Scientist: A methionine sits on one of this target's helices, among hydrophobic side chains and close to exposed glutamates. We have a 79-residue minibinder placed over it, and the target is V-type proton ATPase subunit E from Clostridium.

Target: MSNIDNLTSRIVKDAEDKKRIILSEAEEKKSKIIAKKQEKAASEEKIIIEKAETEAVAREERIISSAELQARNEKLKSKQTVISKVFETTIEELCNASSDDFKGFVKTVILNSALAGDENLILNEQGKKMIDSDFVAELNREIGSKGNITLSDKTGNFKGGFILEKNGIEINNTFEALVSSLKDEMGLEVARVLFS

Starting binder: MSRLEFRVNDYVLVVEPFEDEEGKRKLKVTLYNLEGDSEEVVAVYDIPDPFYAAIKELVFRIAFELLEELEERERRRRR

Structure prediction before any mutation:
Amino acid sequence: MSNIDNLTSRIVKDAEDKKRIILSEAEEKKSKIIAKKQEKAASEEKIIIEKAETEAVAREERIISSAELQARNEKLKSKQTVISKVFETTIEELCNASSDDFKGFVKTVILNSALAGDENLILNEQGKKMIDSDFVAELNREIGSKGNITLSDKTGNFKGGFILEKNGIEINNTFEALVSSLKDEMGLEVARVLFS
Amino acid sequence: MSRLEFRVNDYVLVVEPFEDEEGKRKLKVTLYNLEGDSEEVVAVYDIPDPFYAAIKELVFRIAFELLEELEERERRRRR
């Protein structure tokens, strides 16, 4: 009885000690695995946050740069509007010229032009009120022997000036065309006066 | 054709005919800065025709009148 009881008691104790060691090692492995996964998660979190901060700075820079470009473009458009206003106002002033000034313009342009001399003079409604047969007769006299300009029955659709027509070919002496040419020639100098 | 002169603040715009060294008629546009005592020739154009020269003068007159109007609006905003 006593030798068997002592052997049985040692077998049970050895089994309990092995159980305690196995459970202690398993708990230690569990804790190490959790700690390692927590470190990896913290490292990955840091990388994600740093990347997001870098991307936020880059996005902010792009937004600011785009806004600065748009502001510059709006300022440029405003300057171009002011320049165009100068030339639009020039057309209006030419259209409000006196009858004598308009007659002087028509005569000067025609006499300084290389013309056949028998062109058809096309006017708008306002021009027809200023230019009569007596003026055209005087103009033809000043042109000389080839002078045979005739008033057209057509009414031109333009703000001011005149058109010369022969055989379906039109020479555009409208104030719109004149001022458009002047804007191309003088635009930079006008801008220097306005914005220097 | 005669000399035209406009003033806005410390600037004077002068538009005047002249002859170059070869005797060719030209239109000169000069901007003077009275505060800095300086001048700048903004443009020189040929004058083959007095009417086209007068229209070019009109363009600069209108430009300077518009500049004066814009400067006046700016002064009112600052008050």

Colleague: That methionine is M186. Every residue we discuss numbered above 79 is the target's; the rest are the binder's. All structures and binding effects here are computed, not measured in a laboratory. The binder lays its first helix across the target's helices, with a neighboring strand reaching E189 and R192.

Scientist: What does L31A+F60N do to the starting design?

Colleague: It is predicted to bind far worse, so the start remains the working design. L31 only grazes the target, but F60 rests against M186, E189, V190 and V193. A small polar amide probably suits that mostly hydrophobic patch poorly, though the variant has no reliable placement to examine.

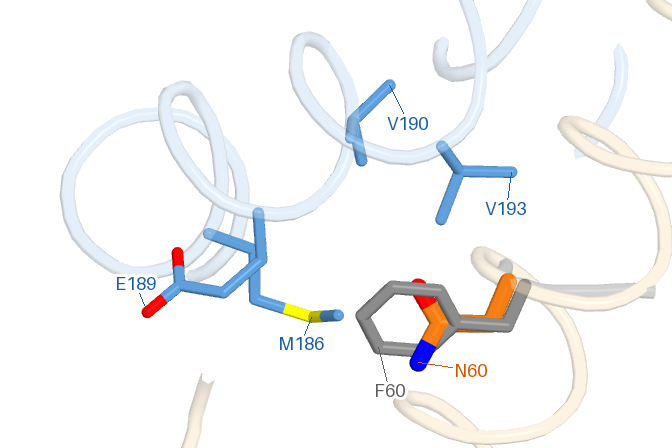
F60N beside target M186, E189, V190 and V193, with the old side chain gray, the new one orange and target residues blue. Dashes in these pictures mark polar contacts in a single prediction; the description keeps to bonds found in a majority of the models.

Scientist: And L31T+F60M+L66Q?

Colleague: Computed binding drops sharply, and we keep the start. M60 still reaches target M186 and E189 but misses V190 and V193, and binder L13 also leaves V193. Q66 shifts from V82 to V86. A new salt bridge from binder R61 to E93 apparently cannot offset the thinner hydrophobic cover.

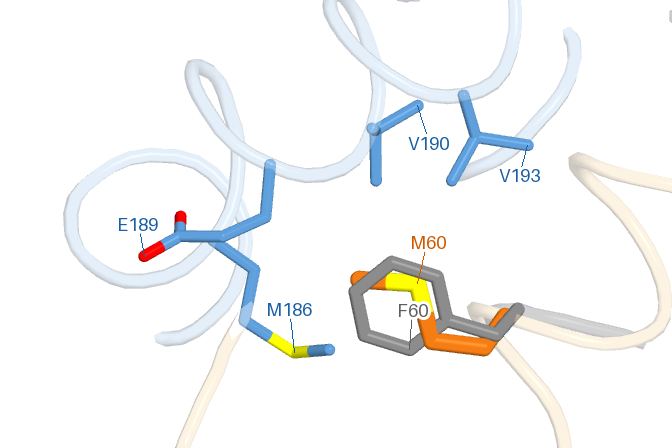
F60M with target M186, E189, V190 and V193.

Scientist: How about I47P+L66F?

Colleague: That pair is predicted to bind more weakly and is dropped. F66 trades target V82 for V86, while binder F64 loses V193 and L70 loses V82. Position 47 has no lasting target contact either way, but proline might reshape its loop. Either mutation could be responsible.

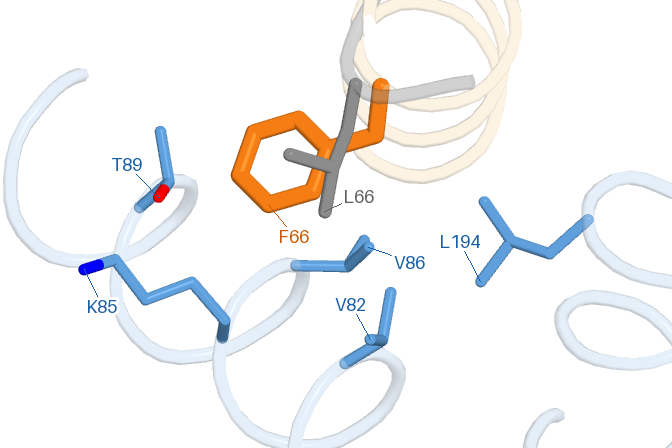
L66F with target V82, K85, V86, T89 and L194.

Scientist: What happens with K56L+L67D?

Colleague: The calculation strongly disfavors it and cannot place the binder with confidence, so it is discarded. K56 lays its hydrocarbon stem on target L182 and M186 and pairs its charge with E185. Leucine cannot form that salt bridge, and D67 would bring a charge to hydrophobic L194. Both plausibly hurt.

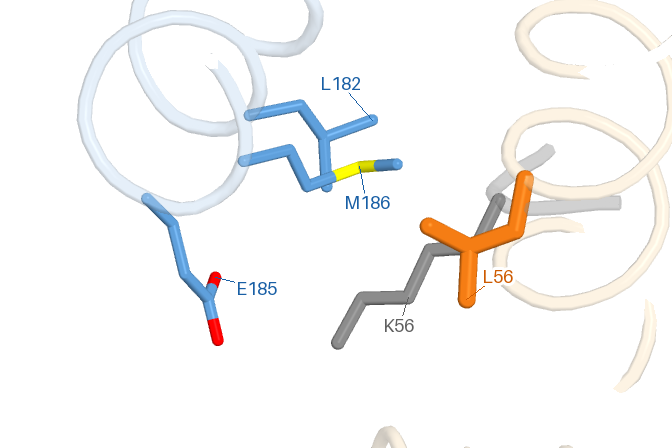
K56L with target L182, E185 and M186.

Scientist: And A43S+L58V?

Colleague: Predicted binding is much worse, with no dependable arrangement, so the start stands. A43 touches target E189, and L58 meets E93 and L94. Valine is shorter and less suited to a helix, but the contacts don't explain so large a loss.

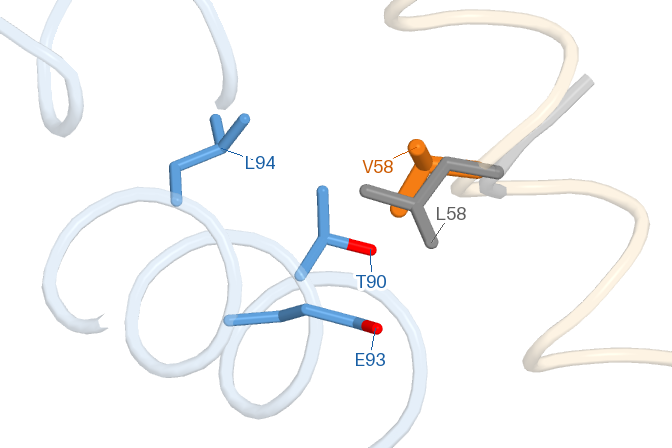
L58V with target T90, E93 and L94.

Scientist: What about V59S+I62F?

Colleague: It is computed to be highly unfavorable and is set aside. V59 nestles among target F87, T90 and M186, while I62 lies along V86, T89, T90 and E93. Serine may leave a polar gap and phenylalanine may crowd the helix, though the new placement is too uncertain to tell.

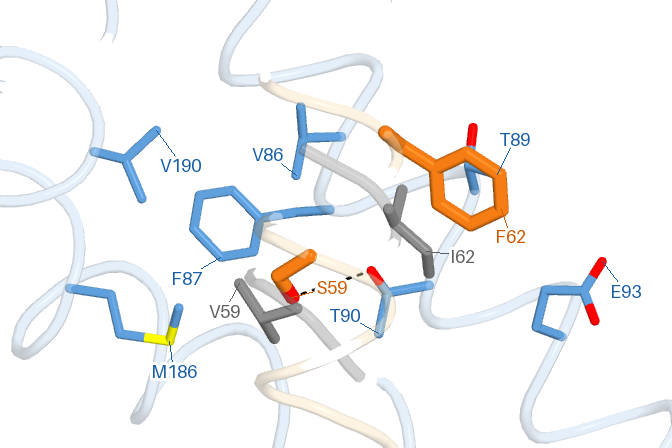
V59S+I62F with target V86, F87, T89, T90, E93, M186 and V190.

Scientist: How does V41S+F51H+I55V fare?

Colleague: It is predicted to bind far more weakly, without a trustworthy position, and we stay with the start. V41 only brushes target R192, but F51 meets F105 and I55 sits against L94 and L182. All three replacements are less hydrophobic, which could loosen the interface or the binder's own fold.

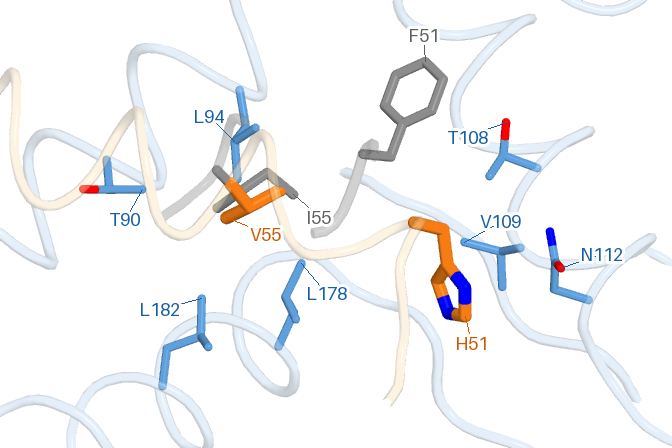
F51H+I55V with target T90, L94, T108, V109, N112, L178 and L182.

Scientist: What comes of D49N+E57M?

Colleague: Computed binding goes up, and this becomes the working design. D49 only skims target T108 and N112, whereas N49 settles against T108. Binder Y45 gains a hydrogen bond to E189, while V42 loses its backbone hydrogen bond to R192. M57 makes no lasting target contact. Shedding two negative charges may help near an acidic surface, but neither mutation is isolated.

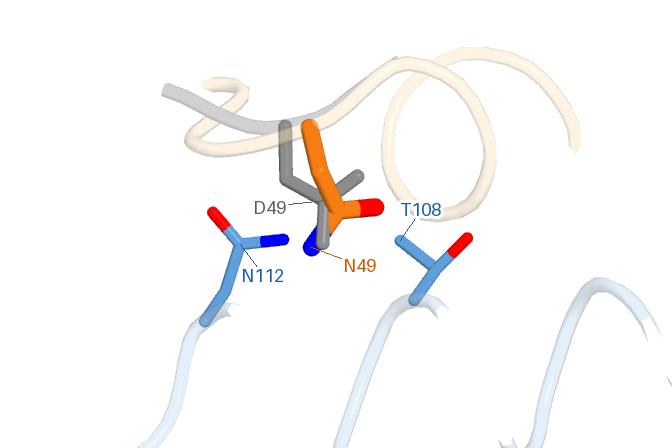
D49N with target T108 and N112.

Scientist: From there, Y45R+L66Y?

Colleague: The calculation disfavors it heavily, so the working design stays. R45 forms salt bridges with target E185 and E189, and Y66 hydrogen-bonds to T89. However, the Y45 ring no longer lies across E185, M186 and E189, and N49 leaves T108. Covering the methionine may matter more than pairing the charges around it.

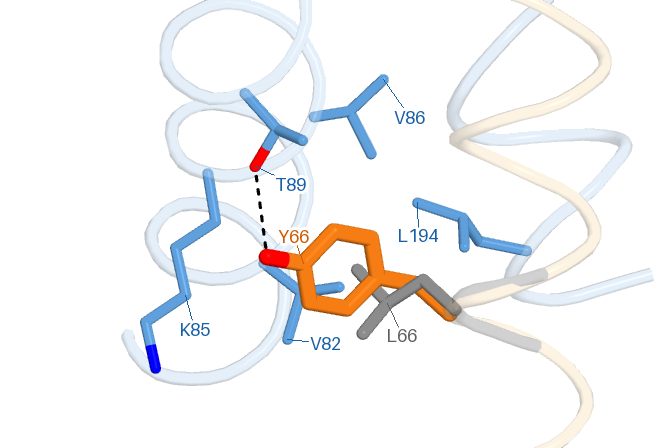
L66Y with target V82, K85, V86, T89 and L194.

Scientist: And N49H+I62V?

Colleague: Predicted binding is about the same, and the pair isn't adopted. H49 keeps the contact with target T108. The shorter V62 retains V86 and T89 but loses T90, as does binder V59. L58 moves onto T90 and L94, perhaps compensating.

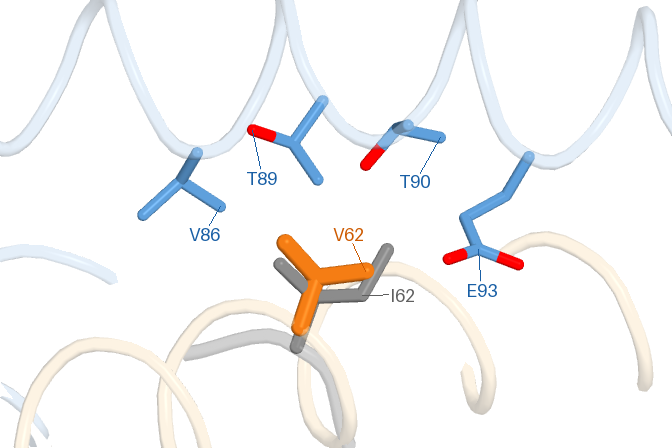
I62V with target V86, T89, T90 and E93.

Scientist: What does L13I+V42F give?

Colleague: The calculation sees little difference, so the working design holds. I13 draws back from target V193, F42 rests on R192 instead of E189, and binder I55 picks up L178. This edge seems to accept some exchange of hydrophobic shapes.

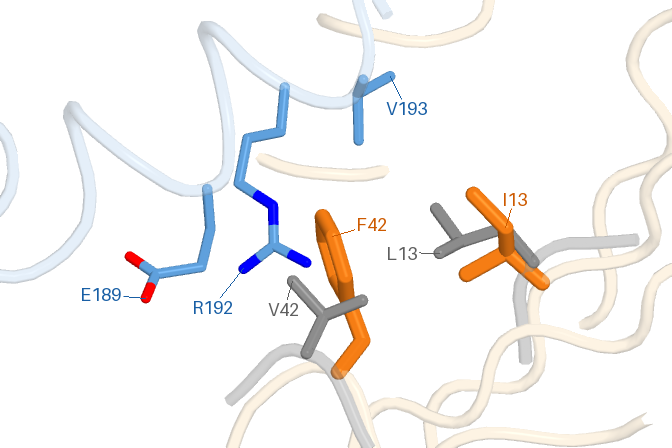
L13I+V42F with target E189, R192 and V193.

Scientist: How about E40Q+Y45M+F51D?

Colleague: It is predicted to bind worse and isn't kept. Neutral Q40 gives up the salt bridge to target R192. M45 still touches M186 and E189 but lacks tyrosine's hydrogen bond. D51 leaves F105 and hydrogen-bonds to T108, which N49 no longer contacts. Any of these could contribute.

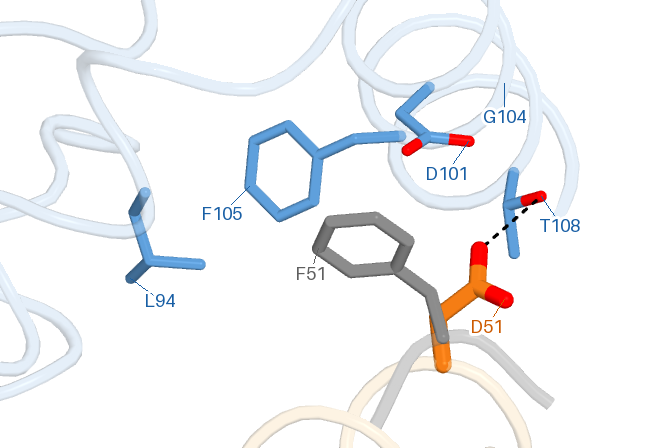
F51D with target L94, D101, G104, F105 and T108.

Scientist: And N49S+F51E?

Colleague: Computed binding is essentially unchanged, and we keep the working design. S49 only grazes target T108, but E51 lies against it and hydrogen-bonds to it, while binder I55 takes over F105. So position 51 can apparently do without its ring, which hints that the previous loss came from positions 40 or 45, or from aspartate's shorter reach.

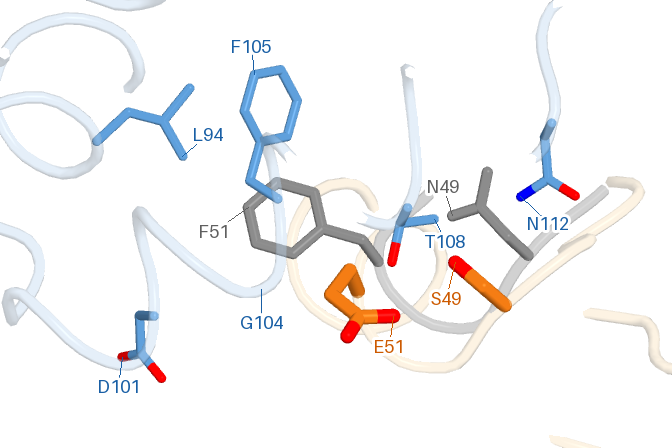
N49S+F51E with target L94, D101, G104, F105, T108 and N112.

Scientist: What about V42R+Y45R+V59L?

Colleague: Computed binding falls steeply, no reliable placement emerges, and the variant is dropped. The Y45 ring is again removed from target M186, and R42 would bring a positive charge near R192. L59 branches differently from valine and might fit poorly among F87, T90 and M186, but it can't be judged separately.

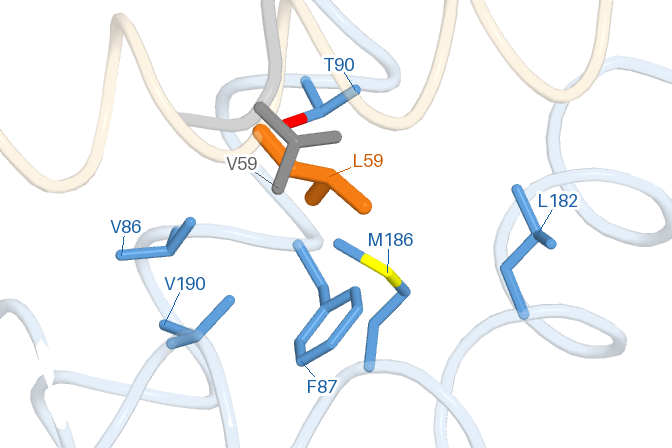
V59L with target V86, F87, T90, L182, M186 and V190.

Scientist: What happens with L66F+L67F?

Colleague: It is predicted to bind more tightly and becomes the working design. F66 lies on target K85 and V86, and F67 keeps the contact with L194. Binder L70 gains F195, L58 gains T90, and R61 forms a salt bridge with E93. The larger rings may fill this end better. Since L66F also appeared in a variant with weaker predicted binding, its effect may depend on the accompanying mutation.

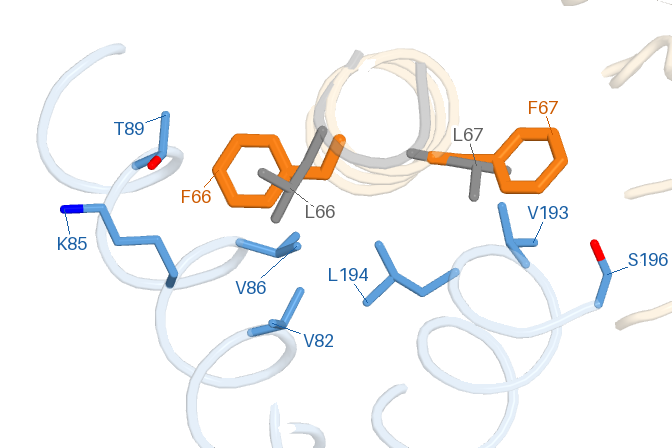
L66F+L67F with target V82, K85, V86, T89, V193, L194 and S196.

Scientist: On that design, L58F+F60V+I62V?

Colleague: It is computed to be very unfavorable and is left behind. V60 scarcely reaches target M186 and abandons E189, V190 and V193. F58 keeps only L94, and binder Y45 loses its hydrogen bond to E189. I62V was tolerated earlier, so I suspect mainly the missing F60 ring, although F58 may contribute.

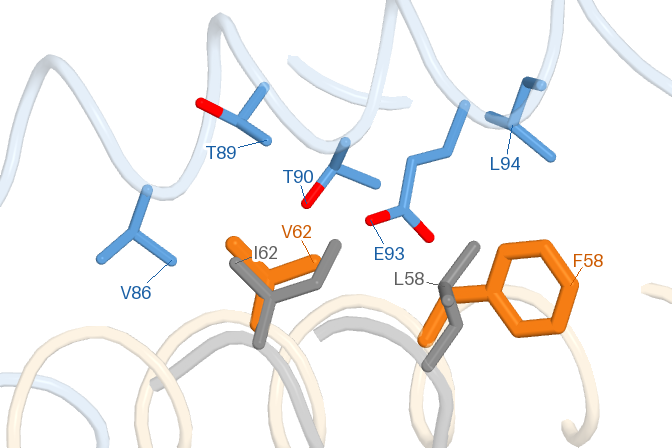
L58F+I62V with target V86, T89, T90, E93 and L94.

Scientist: And L58E+A63V+F66M?

Colleague: Predicted binding is far weaker, so the working design stands. E58 gives up leucine's contacts with target T90, E93 and L94 and puts a negative charge beside E93, making repulsion a likely cost. M66 keeps K85 and V86. V63 extends from V86 to V190, V193 and L194, though that could reflect crowding.

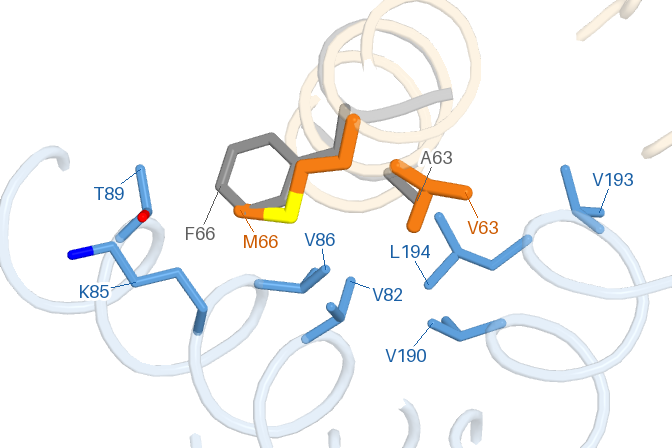
A63V+F66M with target V82, K85, V86, T89, V190, V193 and L194.

Scientist: How does V14I+Y52L+V59I do?

Colleague: The calculation favors it, and it becomes the working design. I59 keeps target F87, T90 and M186 and also reaches L182, plausibly because it adds a carbon while preserving valine's branching. I14 has no lasting target contact, L52 only brushes L178 and L182, and binder L58 leaves T90 and E93. I59 is the likeliest contributor, but it isn't isolated.

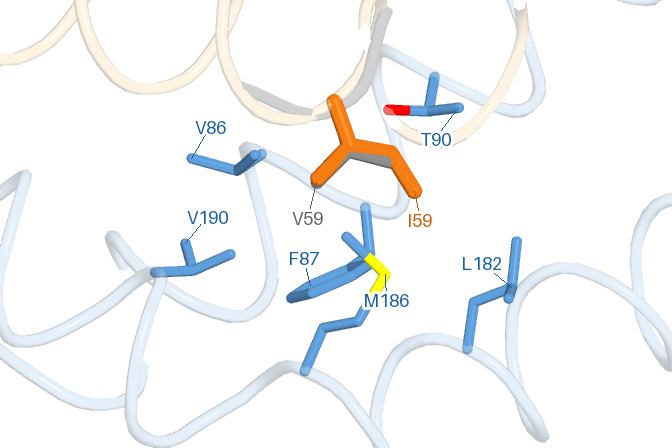
V59I with target V86, F87, T90, L182, M186 and V190.

Scientist: Which design is best overall?

Colleague: That one, carrying V14I+D49N+Y52L+E57M+V59I+L66F+L67F. It is predicted to bind far better than the start, with a confidently modelled interface.

Final binder: MSRLEFRVNDYVLIVEPFEDEEGKRKLKVTLYNLEGDSEEVVAVYDIPNPFLAAIKMLIFRIAFEFFEELEERERRRRR

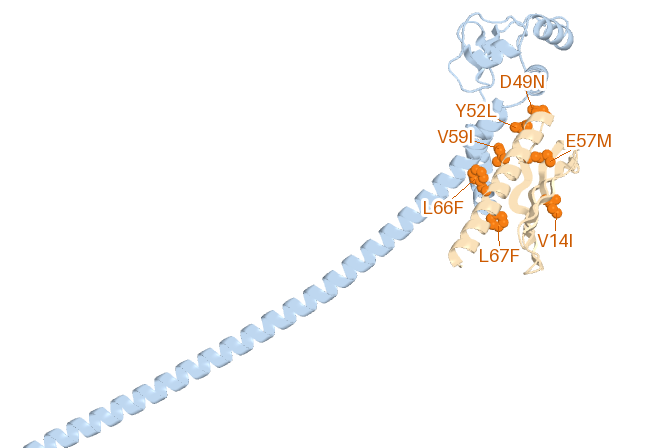
The whole final complex, with the target pale blue, the binder pale orange and side chains that differ from the start as orange spheres.

Scientist: So what does this target want from a binder?

Colleague: The predictions favor a hydrophobic core around target M186, though the mutations came in groups, so individual roles are inferred. On the binder, that means phenylalanine at 60 spanning M186, V190 and V193, isoleucine at 59 reaching F87 and L182, and tyrosine at 45 covering M186 while hydrogen-bonding to E189. Aliphatic residues at 55 and 62 line L94 and V86, and paired phenylalanines at 66 and 67 cover V86 and L194. At the rim, the favored designs keep K56 opposite E185, E40 opposite R192, and a neutral residue at 49 near T108. Positions 13, 42 and 51 look more forgiving. The predictions argue against smaller or polar residues at 60, serine at 59, arginine at 45, and negative charges at 58 beside E93 or at 67 beside L194.